Q: What chemical problem does this site on the bacterial sulfurtransferase complex subunit TusB pose for a minibinder?

A: The largely helical surface mixes greasy and aromatic side chains with acidic ones. A binder has to cover the former without stranding the latter away from water or a polar partner. All structures and outcomes here are computed predictions, not laboratory measurements.

Q: These are the sequences.

Target: MLHTVNKSPFLNQTLKHCLGRIQSGDSVLLLEDGVYAALSSQPWAMLMNPSHQYYAIKADVEARGLGEDKLLSHITLIDYEQFVELSTEHSTVQSWY

Starting binder: GIEFYVELIDKSEKLGEYQRFSLIIEKKEDGELVDVGSFNLLFKSEEEAIKLAEKWAKALKNAKPVKLEKQ

Structure prediction before any mutation:
């Protein structure tokens, strides 16, 4: 299953709820304000178990001025074309709001 | 059968050098239209946005041509 998270962890518990339901083989995509979850110096970094695959949208990261050096090293930055590919590799896409 | 519709909406908004779009994916099953997903996307041009929406439509079975709207 591909989980998408579009809410900032600074303002919302959406990421925490998603991570509470994530299973083996699932992936997480951070998009829109959800890309703030990729920041390495924040408490929620400890919740992001490296045994799962984590992605963030490049355009959303760039638009918010987030430098790659400030992001968790196990977050993979992808473009929208890679998002399309990722969505086809999973049987289900679950959006968390 | 199942048909998919991909709609691209130009929000007429800018975020720095980016232009804001919404991508809406709908499924028509047995004559009933059901919303499948909606994403806010950032592109530097309308051309890039249309190109991605077409890629998304091609990844869906039996998708209709992309519909572009402006707000």
């Amino acid at each position: 299953m591909l989980h998408t998270v579009n809410k900032s962890p600074f303002l919302n518990q959406t990421l925490k709820h998603c991570l509470g339901r994530i299973q083996s083989g699932d992936s997480v995509l951070l998009l829109e304000d959800g890309v703030y979850a990729a920041l390495s110096s924040q408490p929620w970094a400890m919740l992001m178990n490296p045994s799962h695959q984590y992605y963030a949208i490049k355009a959303d990261v760039e638009a918010r001025g987030l430098g790659e050096d400030k992001l968790l090293s196990h977050i993979t930055l992808i473009d929208y074309e890679q998002f399309v590919e990722l969505s086809t590799e999973h049987s289900t896409v679950q959006s968390w709001y | 059968g199942i048909e998919f519709y991909v709609e691209l909406i130009d929000k007429s908004e800018k975020l720095g050098e980016y232009q804001r779009f919404s991508l809406i994916i709908e499924k028509k099953e047995d004559g009933e239209l059901v919303d499948v997903g909606s994403f806010n996307l950032l592109f530097k041009s309308e051309e890039e946005a249309i190109k991605l929406a077409e890629k998304w439509a091609k990844a869906l079975k039996n998708a209709k041509p992309v519909k572009l709207e402006k707000q």

How do they meet?

A: The binder's fourth strand lays F39 against target L31 and F83, hydrogen-bonds through N40 to target E32, and gathers L41, L42 and F43 around target Y80. Its helix brings L52, K55 and W56 to target Y80, E81, F83 and V84, while binder L15 and Y18 cover target A63. This design is the baseline until a mutant outdoes it.

Q: What does F39->Y + L52->N do?

A: The pair is predicted to strengthen binding and becomes the baseline. Y39 keeps the ring against target L31 and F83. N52 trades leucine's packing on target Y80 and E81 for a hydrogen bond to the Y80 backbone. Binder K55 also reaches target V84, and W56 reaches S87. Neither swap can take sole credit.

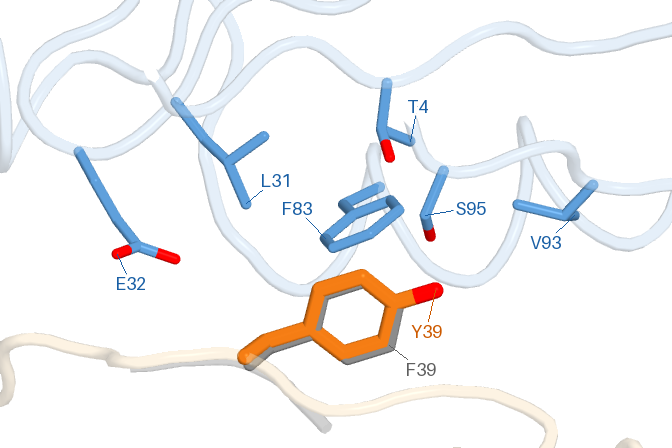
F39->Y near target L31 and F83, with the old side chain gray, the new one orange and target residues blue. Each close-up shows one of several predicted models, with close polar atoms joined by dashes; the text counts only contacts that most of the models share.

Q: And L15->E + Y39->F + L41->R, all in strands?

A: This is expected to be a much weaker binder, with no reliable placement on the target. Charges replace the leucines that covered target A63 and Y80, a likelier cause than restoring the original F39, though the effects cannot be separated.

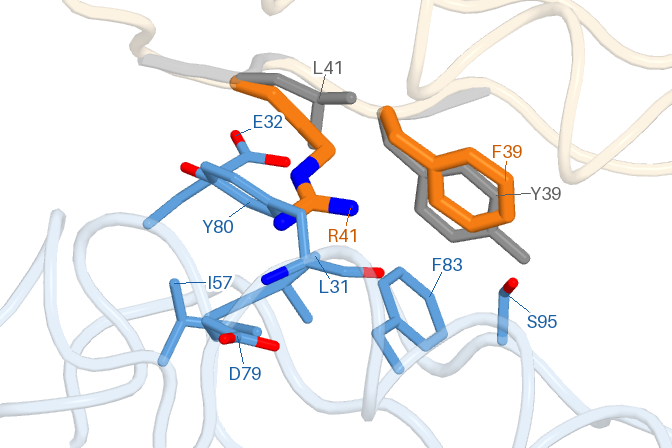
Y39->F and L41->R, overlaid on the earlier pose, near target L31, Y80 and F83.

Q: What about G37->Q, in the fourth strand?

A: It is predicted to be helpful and joins the baseline. Glycine has no lasting target contact, and glutamine only grazes target V93. That explains little; glutamine may simply suit a strand better than flexible glycine does.

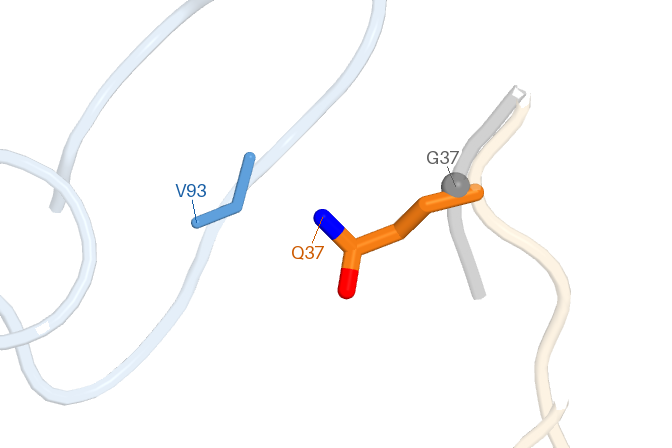
G37->Q beside target V93.

Q: How does W56->F fare in the helix?

A: It is predicted to weaken binding greatly. The smaller ring still meets target F83 and V84 but no longer S87, and binder K55 loses a salt bridge to target E85. Tryptophan's broader double ring probably fills this spot better.

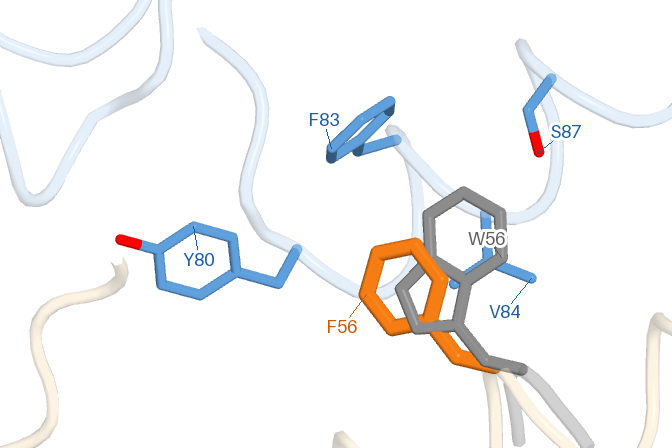
W56->F near target F83, V84 and S87.

Q: And L41->K, in the fourth strand?

A: A large drop in affinity is expected. Leucine rests against target Y80, whereas the lysine mutant has no dependable docked arrangement. A charge is presumably costly to bury against this aromatic surface.

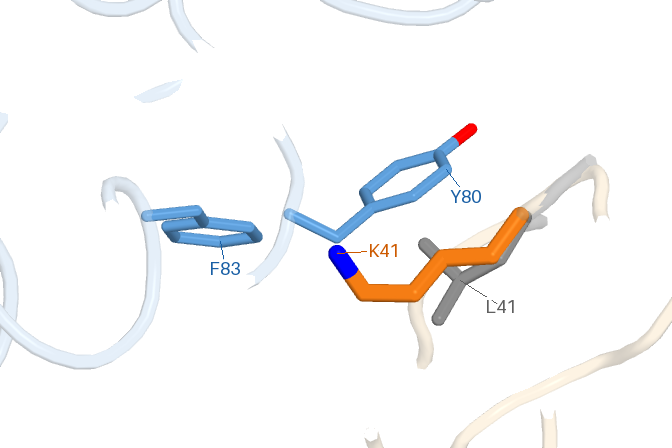
L41->K, overlaid on the earlier pose, near target Y80 and F83.

Q: What comes of L15->K + E32->R + W56->F?

A: The set is predicted to destabilize the complex severely, and its position is uncertain. The first swap puts a charge where leucine covered target A63; the second reverses one at binder E32, a strand residue without lasting target contact. W56->F is already damaging alone, so their shares are unknown.

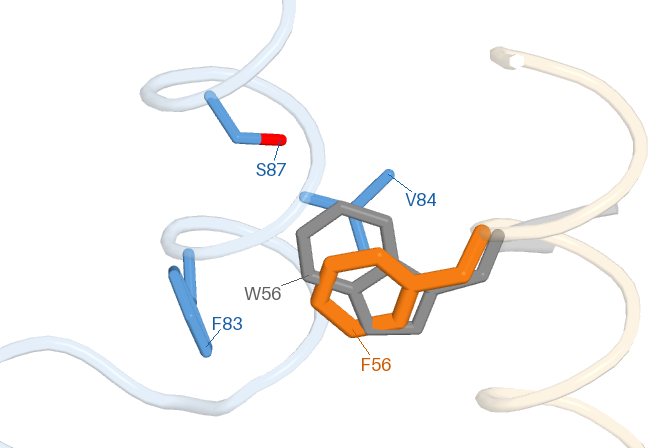
W56->F near target F83, V84 and S87.

Q: What about S45->T + W56->F?

A: This is predicted to be very harmful. Loop position 45 makes no stable target contact with either residue. The lost contacts match those of W56->F alone: position 56 with target S87, and binder K55 with target E85.

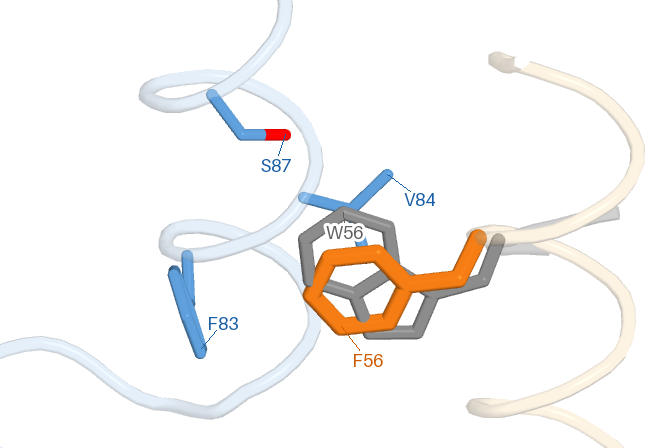
W56->F beside target F83, V84 and S87.

Q: And G16->A + K51->R + W56->F?

A: Binding is predicted to weaken sharply. Loop residue A16 just brushes target A63, and helix position 51 stays out of steady contact. F56 misses target S87, binder N52 loses its bond to the target Y80 backbone, and K55 leaves target V84 and E85. The binder's helix seems less well seated.

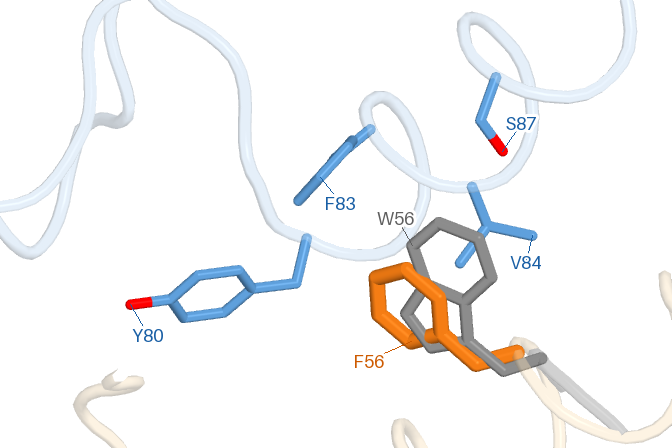
W56->F near target Y80, F83, V84 and S87.

Q: What does N40->H + L42->I + K55->L do?

A: It is predicted to be harmless but no gain, so the baseline stays. H40 preserves the hydrogen bonds to target E32, and I42 keeps target A59 and the backbone bond to Y80. L55 gives up salt bridges to target E81 and E85 but still lies against E81 and V84, suggesting that the charge is dispensable.

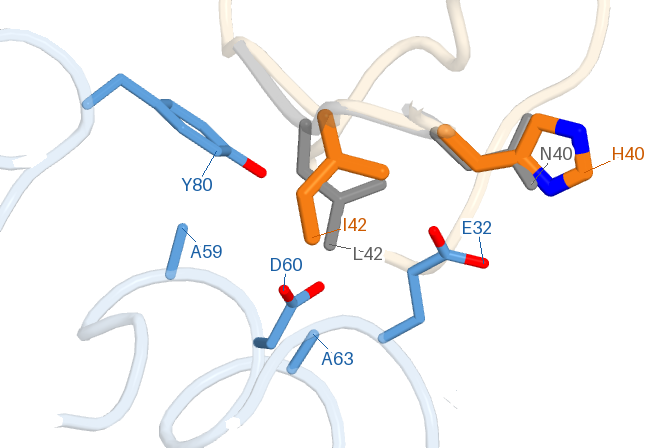
L42->I and N40->H near target E32, A59 and Y80.

Q: And G16->A + K55->L + L68->F?

A: The mutant is expected to be a stronger binder, and all three swaps enter the baseline. A16 adds a methyl group against target A63, and binder L42 now also meets target D60. L55 covers target E81 and V84 without salt bridges, while F68, in the last strand, has no persistent target contact. Tighter nonpolar packing may explain the gain, but no swap is isolated.

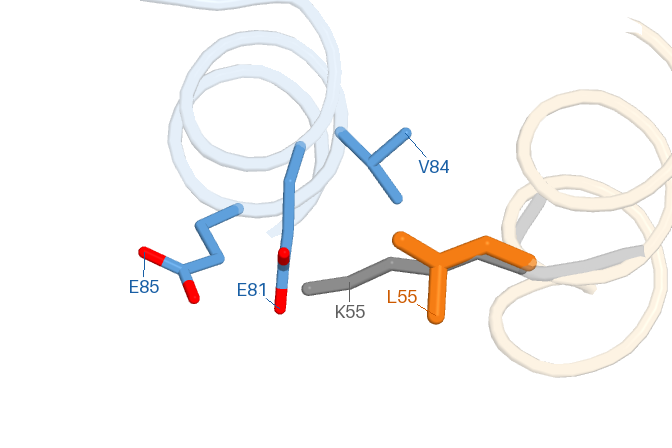
K55->L near target E81, V84 and E85.

Q: How does W56->F fare on this baseline?

A: It is expected to reduce affinity greatly. F56 keeps target F83, V84 and S87 and adds T88, and binder L41 gains target F83, but binder N40 loses its backbone bond to target E32. Missing S87 therefore cannot be the whole explanation; the smaller ring may shift how the binder sits.

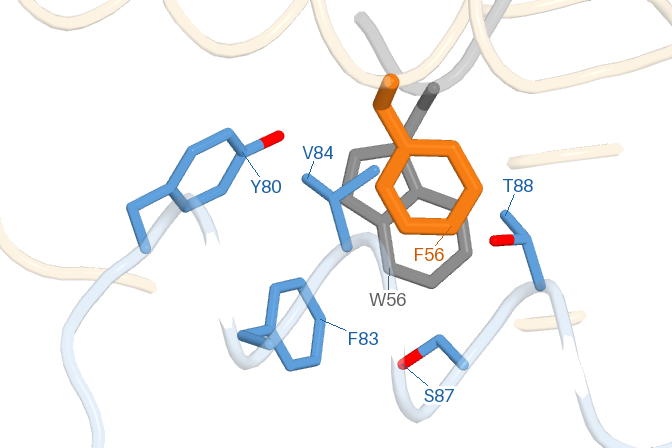
W56->F near target F83, V84, S87 and T88.

Q: What about A16->V + L42->I?

A: This pair is predicted to destabilize the complex considerably. V16 only skims target A63, and I42 loses target D60, although binder Y39 gains target T4. Since I42 is tolerated in an earlier combination, valine may be too bulky for the loop, but either branched side chain could disturb this fit.

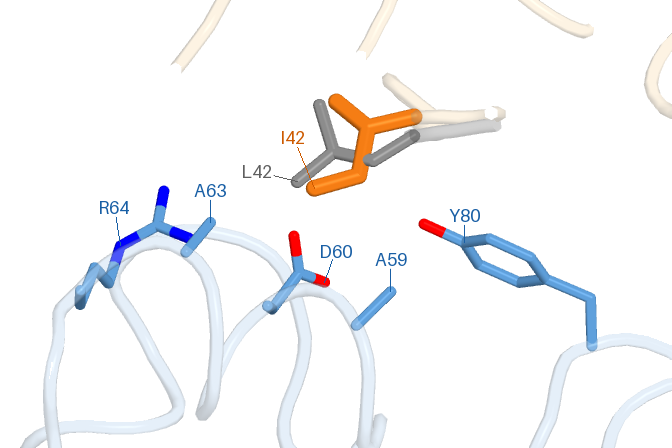
L42->I near target A59, D60 and Y80.

Q: And Q19->R, in the third strand?

A: It is predicted to be neutral and is not kept. Neither residue holds a target contact, so the added charge apparently finds no partner.

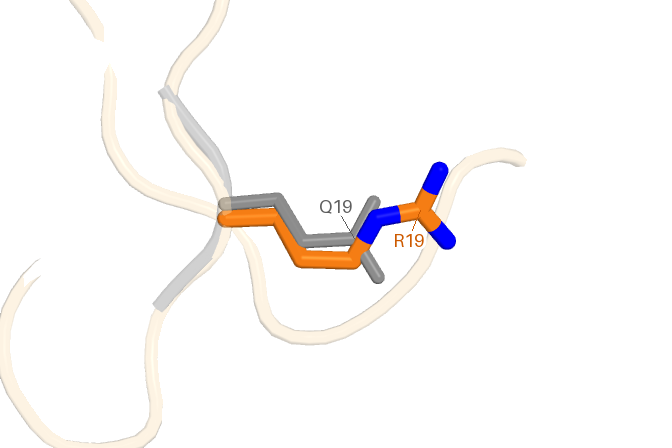
Q19->R, with no target residue close enough to draw.

Q: What comes of L41->M + L55->K + W56->F?

A: The mutant is expected to be a weaker binder. M41 spans target Y80 and F83, K55 regains a salt bridge to target E81 but leaves V84, and F56 loses target S87. Given its effect alone, W56->F is the main suspect.

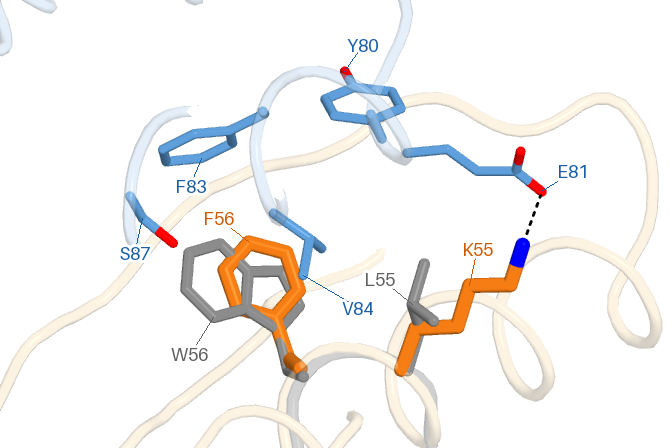
W56->F and L55->K near target E81, F83, V84 and S87.

Q: And Q37->L + L42->W, both in the fourth strand?

A: The pair is predicted to be harmful. L37 settles against target V93, and binder Y39 gains packing and a hydrogen bond with target T4. However, W42 loses target A59 and D60, keeping only the backbone bond to Y80, and binder L15, A16 and Y18 all leave target A63. The bulky ring plausibly pries that side open.

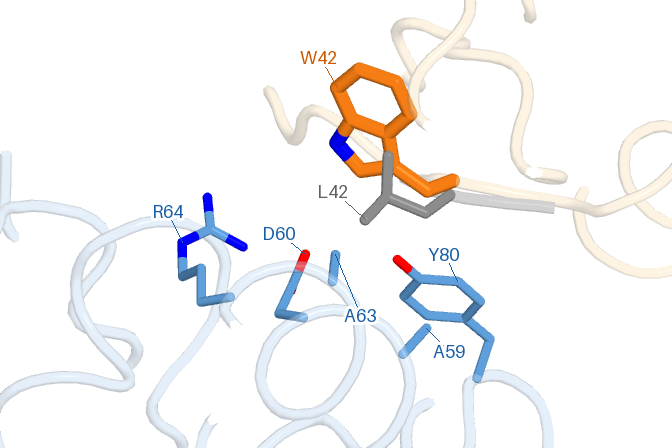
L42->W near target A59, D60, A63 and Y80.

Q: What does L41->M + N52->I + L55->K do?

A: Affinity is expected to stay about level, and the baseline stands. M41 adds target F83, I52 exchanges the backbone hydrogen bond for packing on target Y80 and E81, and K55 trades target V84 for an E81 salt bridge. With W56 present, M41 and K55 appear tolerable.

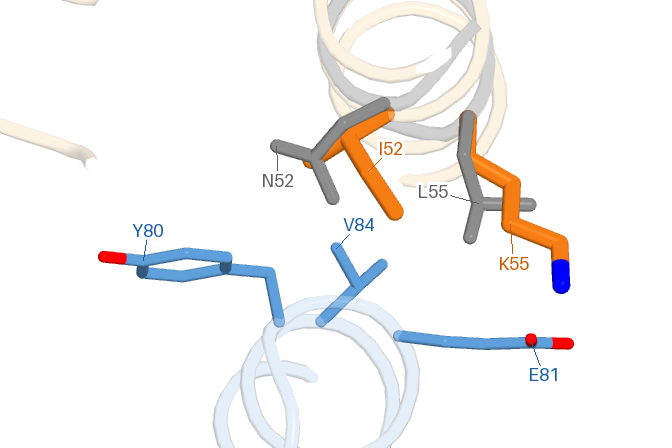
N52->I and L55->K near target Y80, E81 and V84.

Q: What about L41->F + A59->S?

A: This is predicted to be harmless, with no advantage to carry forward. F41 touches target F83 as well as Y80, and the binder's helix position 59 brushes target V84 and T88 as either residue. Position 41 seems to care more about nonpolar character than exact shape.

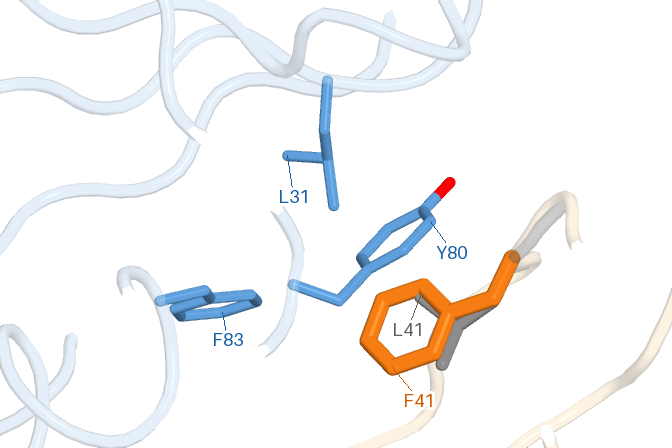
L41->F near target L31, Y80 and F83.

Q: And W56->I?

A: Binding is predicted to weaken drastically. Isoleucine keeps target V84 but loses F83 and S87. Binder A16 leaves target A63 and L42 leaves D60, though Y18 gains packing on E62. A compact aliphatic group apparently cannot replace the broad ring.

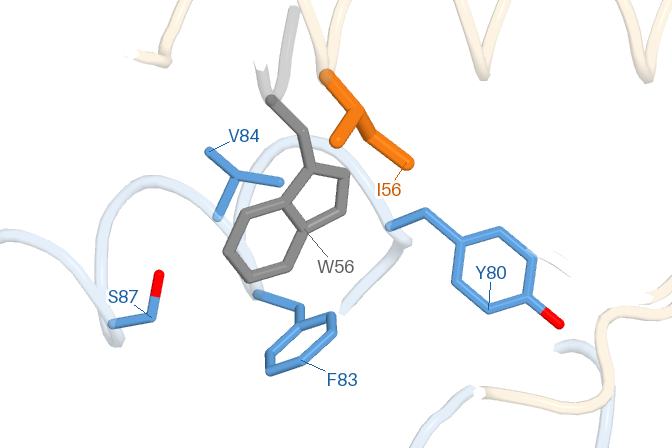
W56->I near target F83, V84 and S87.

Q: Which design comes out best overall?

A: The one carrying G16->A + G37->Q + F39->Y + L52->N + K55->L + L68->F. It is expected to be a much stronger binder than the start, and its interface is predicted with confidence.

Final binder: GIEFYVELIDKSEKLAEYQRFSLIIEKKEDGELVDVQSYNLLFKSEEEAIKNAELWAKALKNAKPVKFEKQ

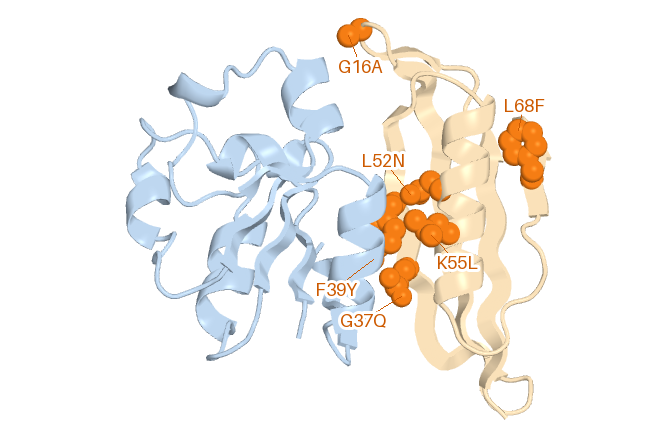
The final complex, with the target pale blue, the binder pale orange and side chains that differ from the start as orange spheres.

Q: What does this target want from a binder?

A: The predictions favor tryptophan at binder position 56, across target F83, V84 and S87, and a nonpolar residue at 41 against target Y80, with F43 alongside. They favor a leucine-sized residue at 42, fitting target A59 and D60 while its backbone bonds to Y80. The best model also has an aromatic ring at 39 over target L31 and F83, a hydrogen-bonding residue at 40 for target E32, and L15, a small A16 and Y18 around target A63. Glutamine is preferred to glycine at binder position 37, while 52 and 55 accept polar or nonpolar residues in the combinations tried.

The predictions argue most clearly against shrinking binder W56 or placing a positive charge at 41. Charge at 15 and extra bulk at 16 or 42 also look risky, though that evidence comes only from combined swaps.